Worked Problems in Binder Design: A Nanobody on a bL12 C-Terminal Domain

The target is a protein from Hyphomonadaceae, annotated as a large ribosomal subunit protein bL12 C-terminal domain-containing protein; the sequence used may be one domain of it. In bacteria, the C-terminal domain of bL12 helps bring translation factors to the ribosome.

Target sequence: MEDYLDKILQPEVLFTLFVVFLFGRAIAGGRKKENSLSPTPPTPAEVDAALKRVTMSKWLEIDAELDARKKIRAIKLLRDATGLGLKDSKEAIEERERKRDLRL

The binder is a nanobody, a single antibody domain that usually grips through three loops, CDR1, CDR2 and CDR3. Residues are numbered sequentially along each chain.

Starting binder sequence: QVQLQESGGGLVQAGGSLRLSCAASGRTSSITYMGWFRQAPGKEREFVAAISGSGSRTYDADSVKGRFAISRDNAKNTVYLQMNSLKPEDTAVYYCAALVRIESGGVVRYYDYWGQGTQVTVSS

Predicted starting complex, target first:
């Protein structure tokens, strides 16, 4: 198990976690902010980039929560994996539910 | 606490077919997804396919869509990867994986289990 954890922490995975970490901190905004407006929300392109860095293993965990009808847990998993805010994460989860062929 | 045993790898000519099997044992009732990943020399491990514990939901990587099909035995402890129209770029070690979900005391935990891998070599 520990050997697999070392392999999972390869540079690609670490870079993804690093970018998510920086992205979460950069939500405070790119400009010097003292008594200014609230941090700028991420752009749609930034949201898409964060979502594309989510591993398939993490998506399967999210899907396992959705299969168990635990949508709030699925949203939390996505927030934890991406650093996105609640609104963006909820919208992404709802879009994923729709794409999972919920017409039945 | 889950053990995975792959079988079915080998050498095959391009255009040929192989069927990989992965038998799960141990605490199999908590497995939510089983699937396959592969790693070619000098490349990162990549997702290939996954199937839900119920069998009702499957996922395929774009690189294998239409050529590979994941399925499961009705006994629910064995999954298969049918690989058709094989190409030299499919050459890799194929790993079976299982995702286990444990809920206890209101806390949900996930565990990944991996097989030892089976070599698939596609010659031109």
């Amino acid at each position: 198990m520990e050997d697999y954890l070392d392999k999972i922490l390869q540079p690609e995975v670490l870079f993804t976690l690093f970018v998510v970490f920086l992205f979460g901190r950069a939500i405070a905004g790119g400009r010097k902010k003292e008594n200014s407006l609230s941090p700028t929300p991420p752009t749609p392109a930034e949201v898409d980039a964060a979502l594309k860095r989510v591993t398939m293993s993490k998506w399967l965990e999210i899907d396992a929560e959705l299969d168990a009808r635990k949508k709030i847990r699925a949203i939390k998993l996505l927030r934890d994996a991406t650093g996105l805010g609640l609104k963006d994460s909820k919208e992404a989860i709802e879009e994923r539910e729709r794409k999972r062929d919920l017409r039945l | 606490q889950v053990q995975l045993q792959e079988s079915g790898g080998g050498l095959v000519q391009a255009g040929g077919s192989l069927r990989l099997s992965c038998a799960a044992s141990g605490r199999t009732s908590s497995i939510t997804y089983m699937g396959w990943f592969r790693q070619a020399p000098g490349k990162e491990r990549e997702f290939v396919a996954a199937i839900s514990g119920s069998g009702s939901r499957t996922y395929d990587a774009d690189s294998v869509k239409g050529r590979f099909a994941i399925s499961r035995d009705n006994a629910k402890n064995t999954v298969y990867l049918q690989m058709n129209s094989l190409k030299p770029e499919d050459t890799a070690v194929y790993y079976c994986a299982a995702l286990v979900r444990i809920e206890s005391g209101g806390v949900v935990r996930y565990y990944d289990y991996w097989g030892q891998g089976t070599q698939v070599t596609v010659s031109s």

Every structure and every outcome below is computed by a structure prediction model; no assay has measured any of them.

The site is a mostly helical surface. Target residues M56, L60 and A64 offer greasy contact, E61, D63, E65 and D67 bring negative charge, and R73 and R100 bring positive charge. In the starting design, binder residues Y33 (CDR1), A50 and Y59 (CDR2) and L99 (CDR3) all touch L60. Binder R57 pairs with target D67, binder R101 with target E65, and binder Y110 reaches E61, A64 and E65. Each trial mutates the current lead, which is replaced only when a variant is predicted to do better.

1. Does Y33→W, in CDR1, cost us anything in predicted binding to the target?

Result: Yes, predicted binding is lost, by a wide margin, and the current lead stays. Y33 lies against target L60, D63 and A64 and hydrogen-bonds to D67. With W33 the model finds no placement it trusts. Tryptophan is still aromatic, but it is bulkier and lacks tyrosine's hydroxyl, so a poorer fit beside D67 is a reasonable inference.

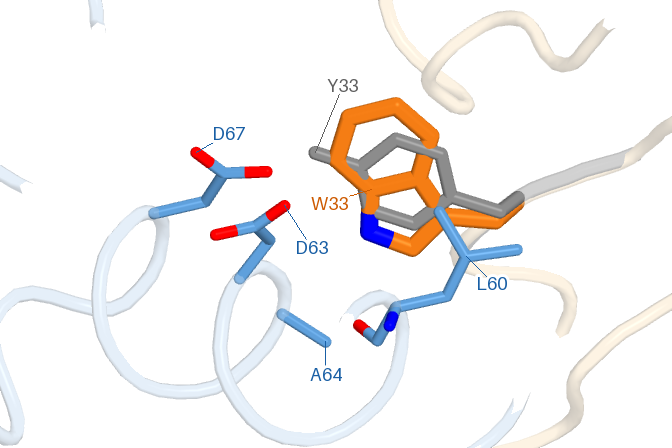
Y33→W laid onto the earlier design's pose, with the old side chain in gray, the new one in orange and target residues L60, D63, A64 and D67 in blue. Only one of the repeated predictions is pictured each time, with dashes for its possible hydrogen bonds; only those that persist from model to model count as bonds in the text.

2. I hope you don't mind my asking, but does Y59→D, in CDR2, reduce how well the binder is predicted to hold onto the target?

Result: Yes, the predicted hold is greatly reduced, and the current lead is unchanged. Y59 rests on target M56 and L60 and hydrogen-bonds to D63. The D59 variant gets no dependable pose. Aspartate is small and negatively charged, so it probably gives up the greasy contact and meets D63 with like charge.

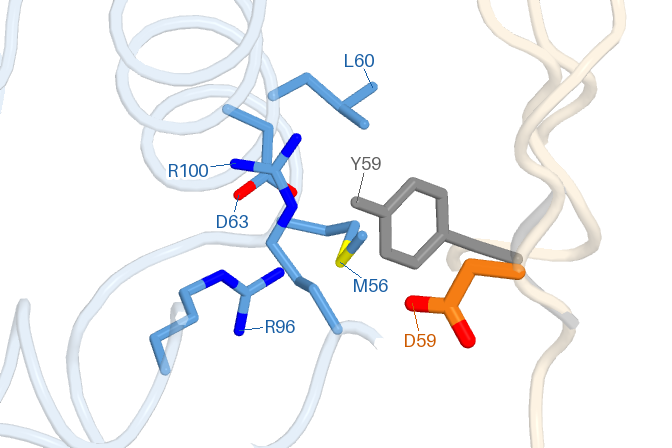
Y59→D laid onto the earlier design's pose, with target residues M56, L60, D63, R96 and R100.

3. Good or bad for predicted binding: A50→G, in CDR2?

Result: Bad, and by a large amount; the current lead remains. A50 makes one listed contact, against target L60. With G50, the model is no longer sure where the binder sits. Glycine has no side chain to offer L60 and makes the backbone more flexible, and either change may contribute.

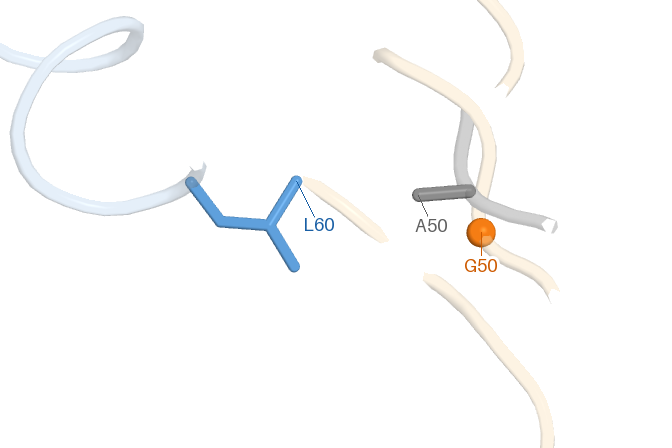
Close-up of A50→G, with target residue L60.

4. Is A50→R, in CDR2, harmful or helpful to predicted binding?

Result: Harmful, apparently, and severely so; the current lead is kept. The residue being replaced is the same small alanine against target L60. The R50 variant yields no reliable placement. Arginine is long and charged, so it is likely too large for a position where alanine sits close to a greasy residue, even with acidic residues in the neighborhood.

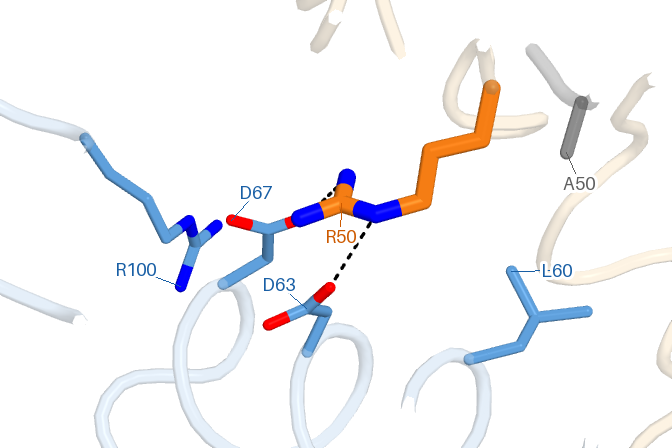
Close-up of A50→R, with target residues L60, D63, D67 and R100.

5. Real talk: is L99→Y, in CDR3, bad news for predicted binding?

Result: Yes, predicted binding suffers badly, and the current lead holds its place. L99 presses against target L60 and E61. With Y99 the predicted complex loses its definition. Tyrosine is larger than leucine and carries a polar hydroxyl, so it may not fit the space that leucine fills beside L60.

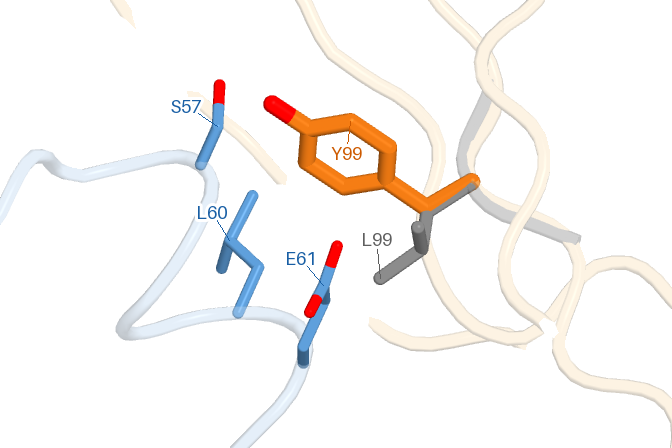
L99→Y laid onto the earlier design's pose, with target residues S57, L60 and E61.

6. Suppose someone swapped in R57→E, in CDR2. Would that be an upgrade for predicted binding?

Result: No, a downgrade, and a large one; the current lead stands. R57 forms a salt bridge with target D67, hydrogen-bonds to the backbone of R100 and lies against R100, despite the like charge there. With E57 no trustworthy pose emerges. The mutation reverses the charge, and glutamate facing D67 should repel it, which is the likeliest reason for the loss.

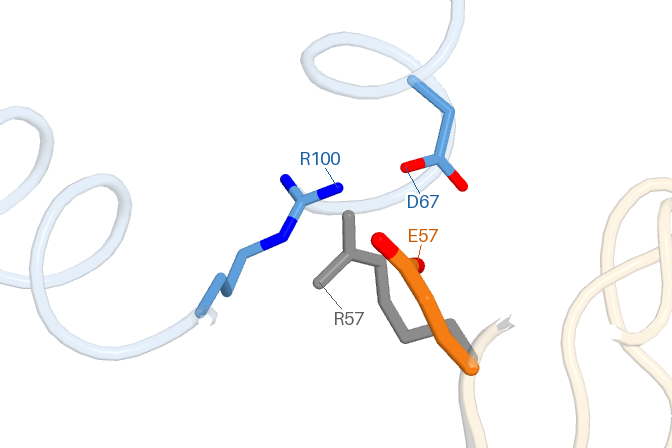
R57→E laid onto the earlier design's pose, with target residues D67 and R100.

7. Does V108→T, in CDR3, cost us anything in predicted binding to the target?

Result: No cost; predicted binding holds about level, and with no gain the current lead is retained. V108 packs against target R73, while T108 hydrogen-bonds to R73 instead. The two side chains are similar in size, and one kind of contact seems to stand in for the other.

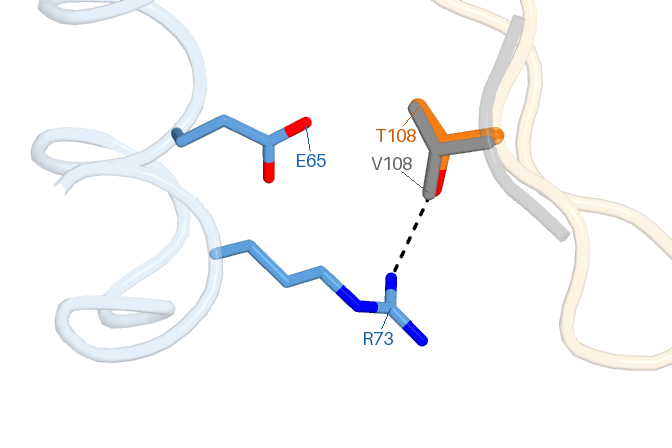
Close-up of V108→T, with target residues E65 and R73.

8. I hope you don't mind my asking, but does Y33→T, in CDR1, reduce how well the binder is predicted to hold onto the target?

Result: Yes, the predicted hold drops sharply, and the current lead is not replaced. Y33 touches target L60, D63 and A64 and hydrogen-bonds to D67. T33 leaves the model without a settled arrangement. Threonine keeps a hydroxyl but has no aromatic ring, so it probably covers too little of the surface around L60 and A64.

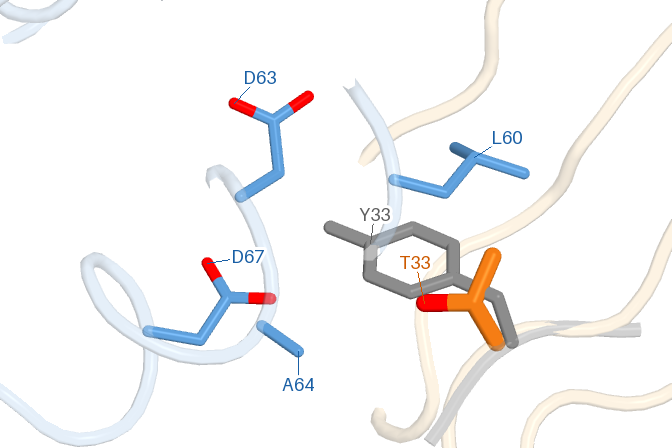
Y33→T laid onto the earlier design's pose, with target residues L60, D63, A64 and D67.

9. Good or bad for predicted binding: Y33→E, in CDR1?

Result: Bad, again by a wide margin, and the current lead stays put. The tyrosine's contacts with L60, D63, A64 and D67 are at stake, and the E33 variant has no pose to rely on. Glutamate puts a negative charge where the target already has D63 and D67, so repulsion is a plausible cause, along with the loss of the ring.

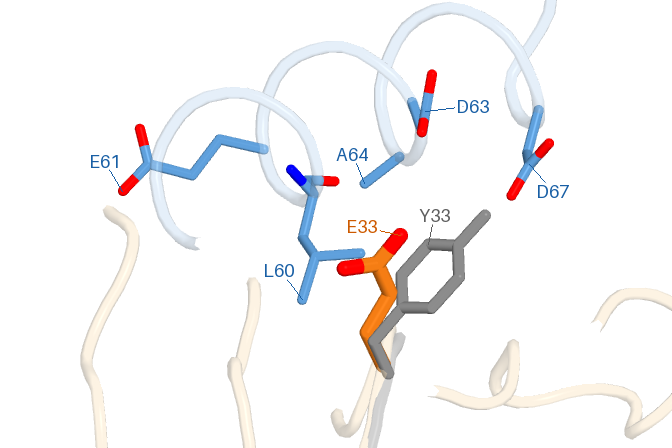
Y33→E laid onto the earlier design's pose, with target residues L60, E61, D63, A64 and D67.

10. Is V107→T, in CDR3, harmful or helpful to predicted binding?

Result: Neither, apparently; the variant comes out about even, so the current lead remains. Neither V107 nor T107 has a lasting contact with the target. The predicted pose does shift, and binder R57 loses its hydrogen bond to the backbone of target R100. Since the outcome barely moves, that one bond does not appear decisive.

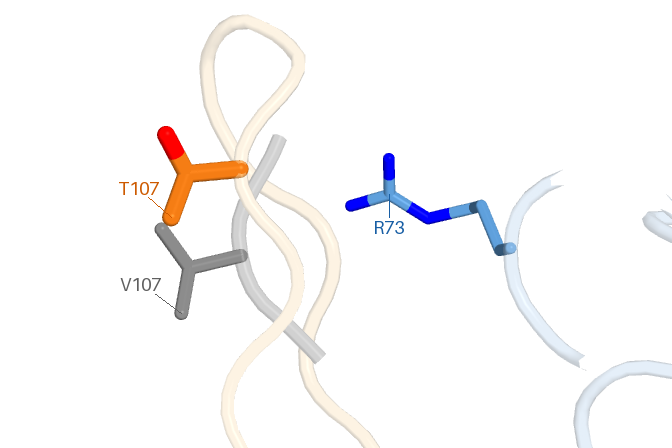
Close-up of V107→T, with target residue R73.

11. Real talk: is Y33→S, in CDR1, bad news for predicted binding?

Result: Yes, predicted binding suffers heavily, and the current lead is unchanged. S33 replaces the tyrosine that covers L60, D63 and A64 and bonds to D67, and the model cannot place the binder with confidence. Serine has a hydroxyl but is very small. As with threonine, the missing ring is the likely problem.

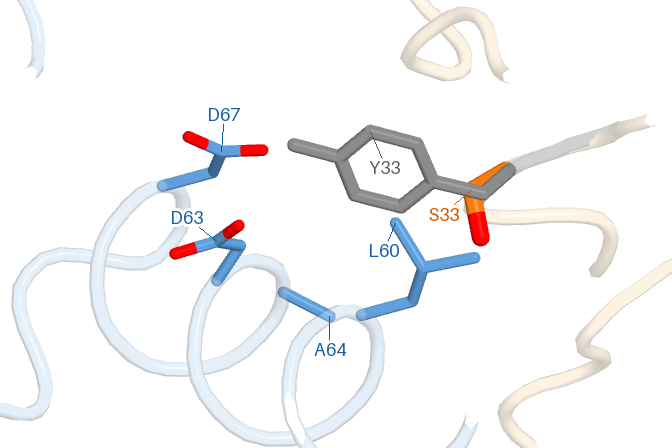
Y33→S laid onto the earlier design's pose, with target residues L60, D63, A64 and D67.

12. Suppose someone swapped in Y59→F, in CDR2. Would that be an upgrade for predicted binding?

Result: No, a downgrade, and a steep one; the current lead is kept. Y59 packs on target M56 and L60 and hydrogen-bonds to D63. F59 leaves the predicted position of the binder uncertain. Phenylalanine keeps the ring and lacks only the hydroxyl, which suggests that the polar contact with D63 matters here as well as the greasy one.

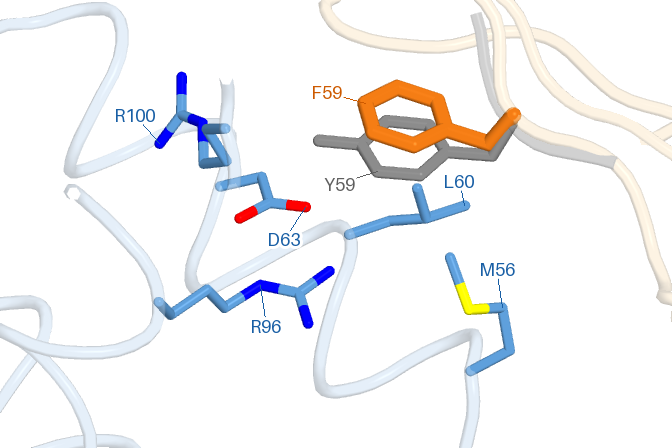
Y59→F laid onto the earlier design's pose, with target residues M56, L60, D63, R96 and R100.

13. Does D112→N, in CDR3, cost us anything in predicted binding to the target?

Result: No, it gains predicted binding, and D112→N is carried forward in the new current lead. Neither D112 nor N112 has a steady contact with the target in this comparison, so the contacts do not explain the gain. One possibility is that removing a negative charge suits a target surface rich in acidic residues.

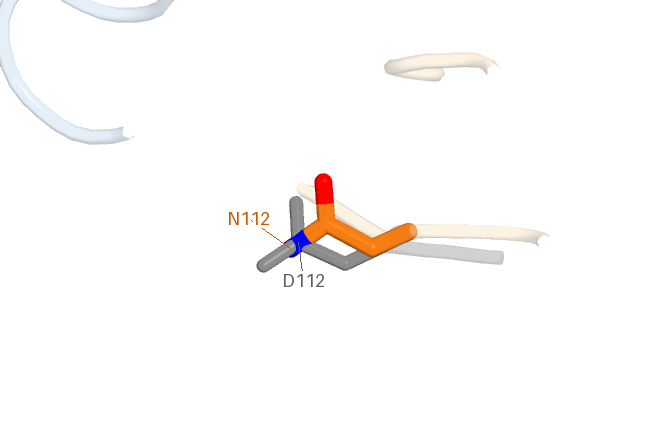
Close-up of D112→N, with no target residue close enough to be drawn.

14. I hope you don't mind my asking, but does R101→Y, in CDR3, reduce how well the binder is predicted to hold onto the target?

Result: Yes, the predicted hold is much reduced, and the current lead, with N112, stays. R101 forms a salt bridge with target E65, although it also sits near the like charge of R73. With Y101 there is no confident placement. Tyrosine is uncharged and cannot replace the salt bridge, which probably accounts for much of the loss.

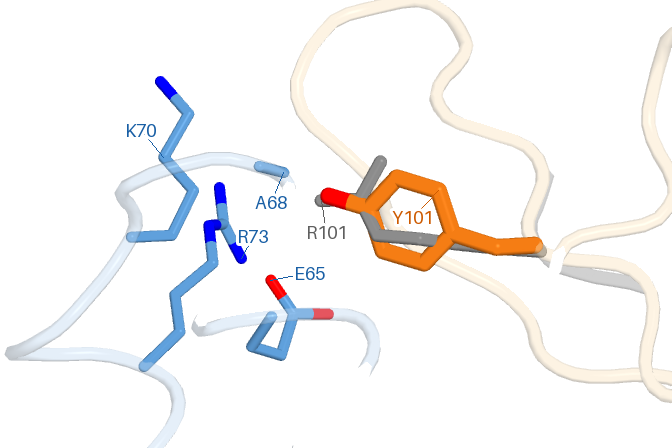
R101→Y laid onto the earlier design's pose, with target residues E65, A68, K70 and R73.

15. Good or bad for predicted binding: Y110→L, in CDR3?

Result: Good; the variant is predicted to bind better, and Y110→L joins D112→N in the new current lead. Y110 packs on target E61 and E65 and hydrogen-bonds to E65 and to the backbone of E61. L110 keeps only the packing on E61. Elsewhere, binder R101 gains packing on A64 and E65, which may help offset the lost hydrogen bonds.

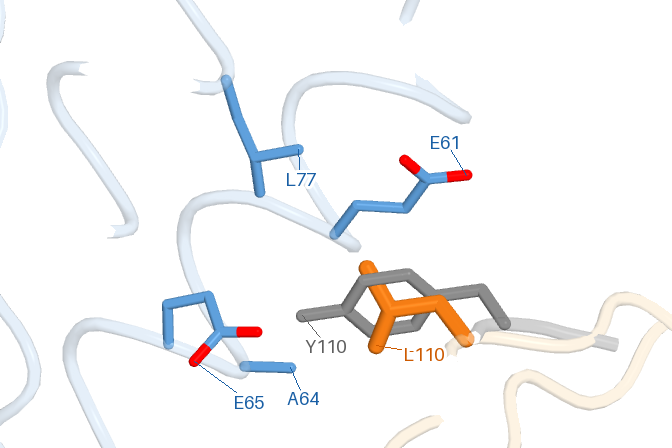
Close-up of Y110→L, with target residues E61, A64, E65 and L77.

16. Is S29→D, in CDR1, harmful or helpful to predicted binding?

Result: Neither, apparently; the prediction is about the same, and the current lead remains. S29 has no steady contact with the target, and neither does D29. The mutation adds a negative charge, but away from the direct contacts, which may be why it has little effect.

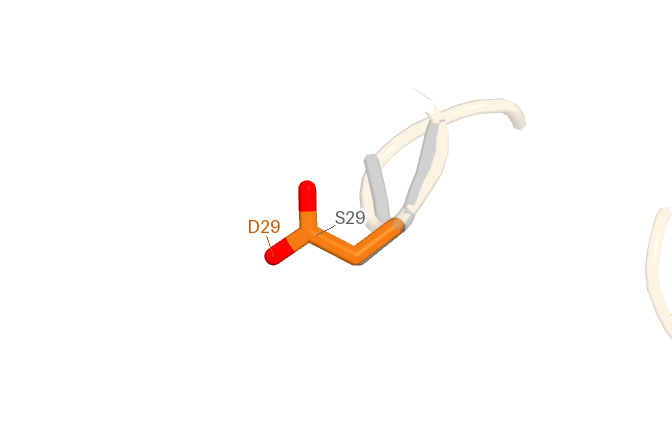
Close-up of S29→D, with no target residue close enough to be drawn.

17. Real talk: is R57→V, in CDR2, bad news for predicted binding?

Result: No, it's neutral news: predicted binding is about the same, and the current lead keeps R57. In this lead R57 pairs with target D67, hydrogen-bonds to the backbone of R100 and packs on R100 and L104. V57 retains only a slight contact with L104. Valine is uncharged, so it forms no salt bridge but brings no repulsion toward D67 either. Set beside the heavy loss with R57→E, this suggests that avoiding negative charge matters more here than having a positive one.

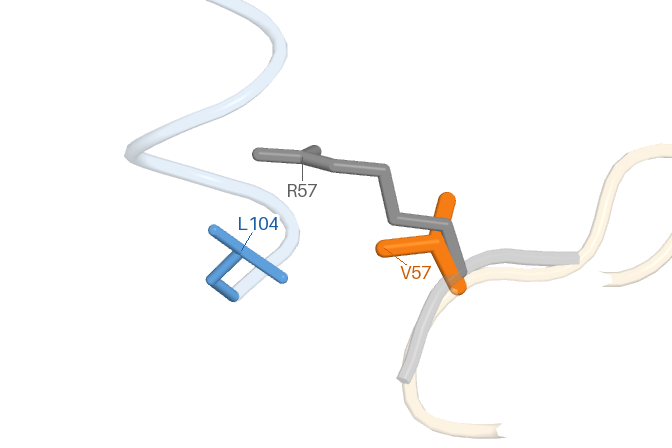
R57→V with the old binder laid onto the new pose, and target residue L104.

18. Suppose someone swapped in R101→G, in CDR3. Would that be an upgrade for predicted binding?

Result: No, a downgrade, and a large one; the current lead stands. R101 now packs on target A64, E65 and A68 as well as forming its salt bridge with E65. G101 leaves no convincing pose. Glycine has neither charge nor side chain, so both kinds of contact are presumably lost.

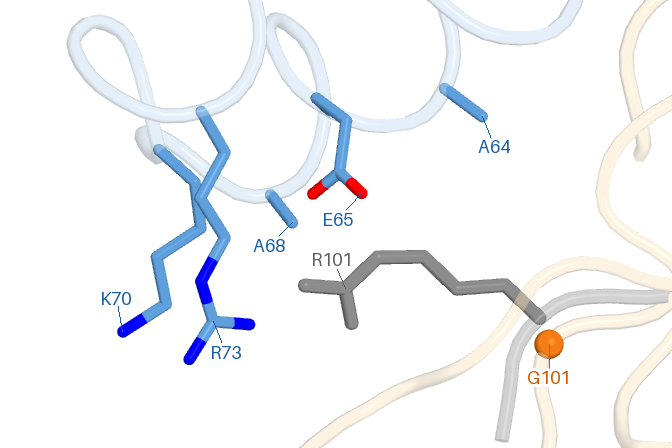
Close-up of R101→G, with target residues A64, E65, A68, K70 and R73.

19. Does R101→D, in CDR3, cost us anything in predicted binding to the target?

Result: Yes, predicted binding is lost, again by a wide margin, and the current lead is retained. The same arginine contacts with A64, E65 and A68 are at stake, and D101 gives the model no stable answer. Aspartate reverses the charge opposite E65, so repulsion is likely. Any attraction to nearby R73 does not rescue it.

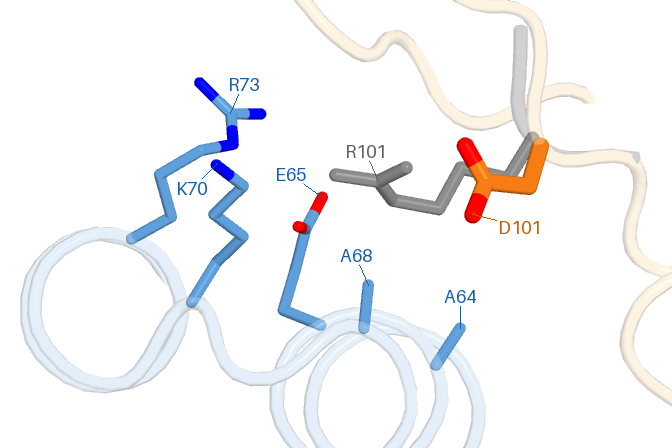
R101→D laid onto the earlier design's pose, with target residues A64, E65, A68, K70 and R73.

The best design overall is the starting nanobody with D112→N and Y110→L. It is predicted to bind better than the start, and its modelled interface is held with moderate confidence.

Final binder sequence: QVQLQESGGGLVQAGGSLRLSCAASGRTSSITYMGWFRQAPGKEREFVAAISGSGSRTYDADSVKGRFAISRDNAKNTVYLQMNSLKPEDTAVYYCAALVRIESGGVVRLYNYWGQGTQVTVSS

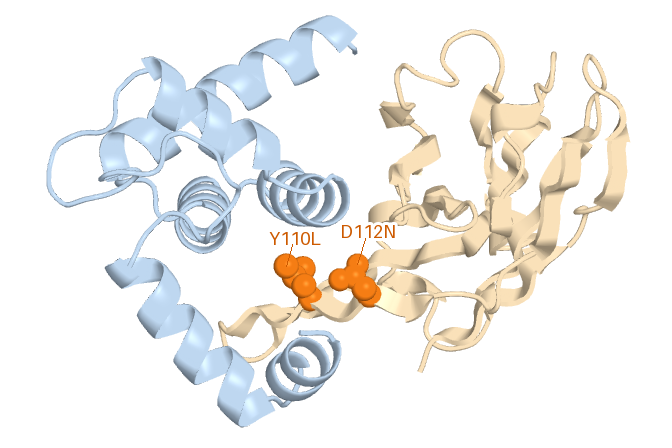
The whole final complex, with the target in pale blue, the binder in pale orange and the side chains that differ from the start as orange spheres.

What this target wants from a binder

The predictions favor a binder that covers the greasy strip around target L60 and meets the acidic residues beside it with hydrogen bonds or positive charge.

Positions 33 and 59 carry much of this. Both favor tyrosine, which combines a ring with a hydroxyl. At 33, tryptophan, threonine, serine and glutamate all fail badly in prediction; at 59, so do phenylalanine and aspartate. Position 50 favors alanine, with glycine apparently too little and arginine too much. Position 99 favors leucine over tyrosine, the only alternative tried.

Position 101 favors arginine, facing target E65. Tyrosine, glycine and aspartate are all predicted to be far worse. Position 57 is more forgiving: arginine and valine come out about level, while glutamate, which faces D67, is strongly disfavored. Negative charge close to the target's acidic residues is therefore the clearest thing to avoid.

Other parts of CDR3 leave more room. Valine and threonine are about equal at 108, beside target R73, and also at 107, which has no steady contact. Leucine is favored over tyrosine at 110, even though it makes fewer contacts of its own. Asparagine is favored over aspartate at 112. In the final model N112 hydrogen-bonds to target E61, but that contact is absent when the mutation is first made, so the reason for its benefit remains open. Binder T32 and F47 also touch the target, at A64 and M56, but neither is mutated here, so their importance is unknown.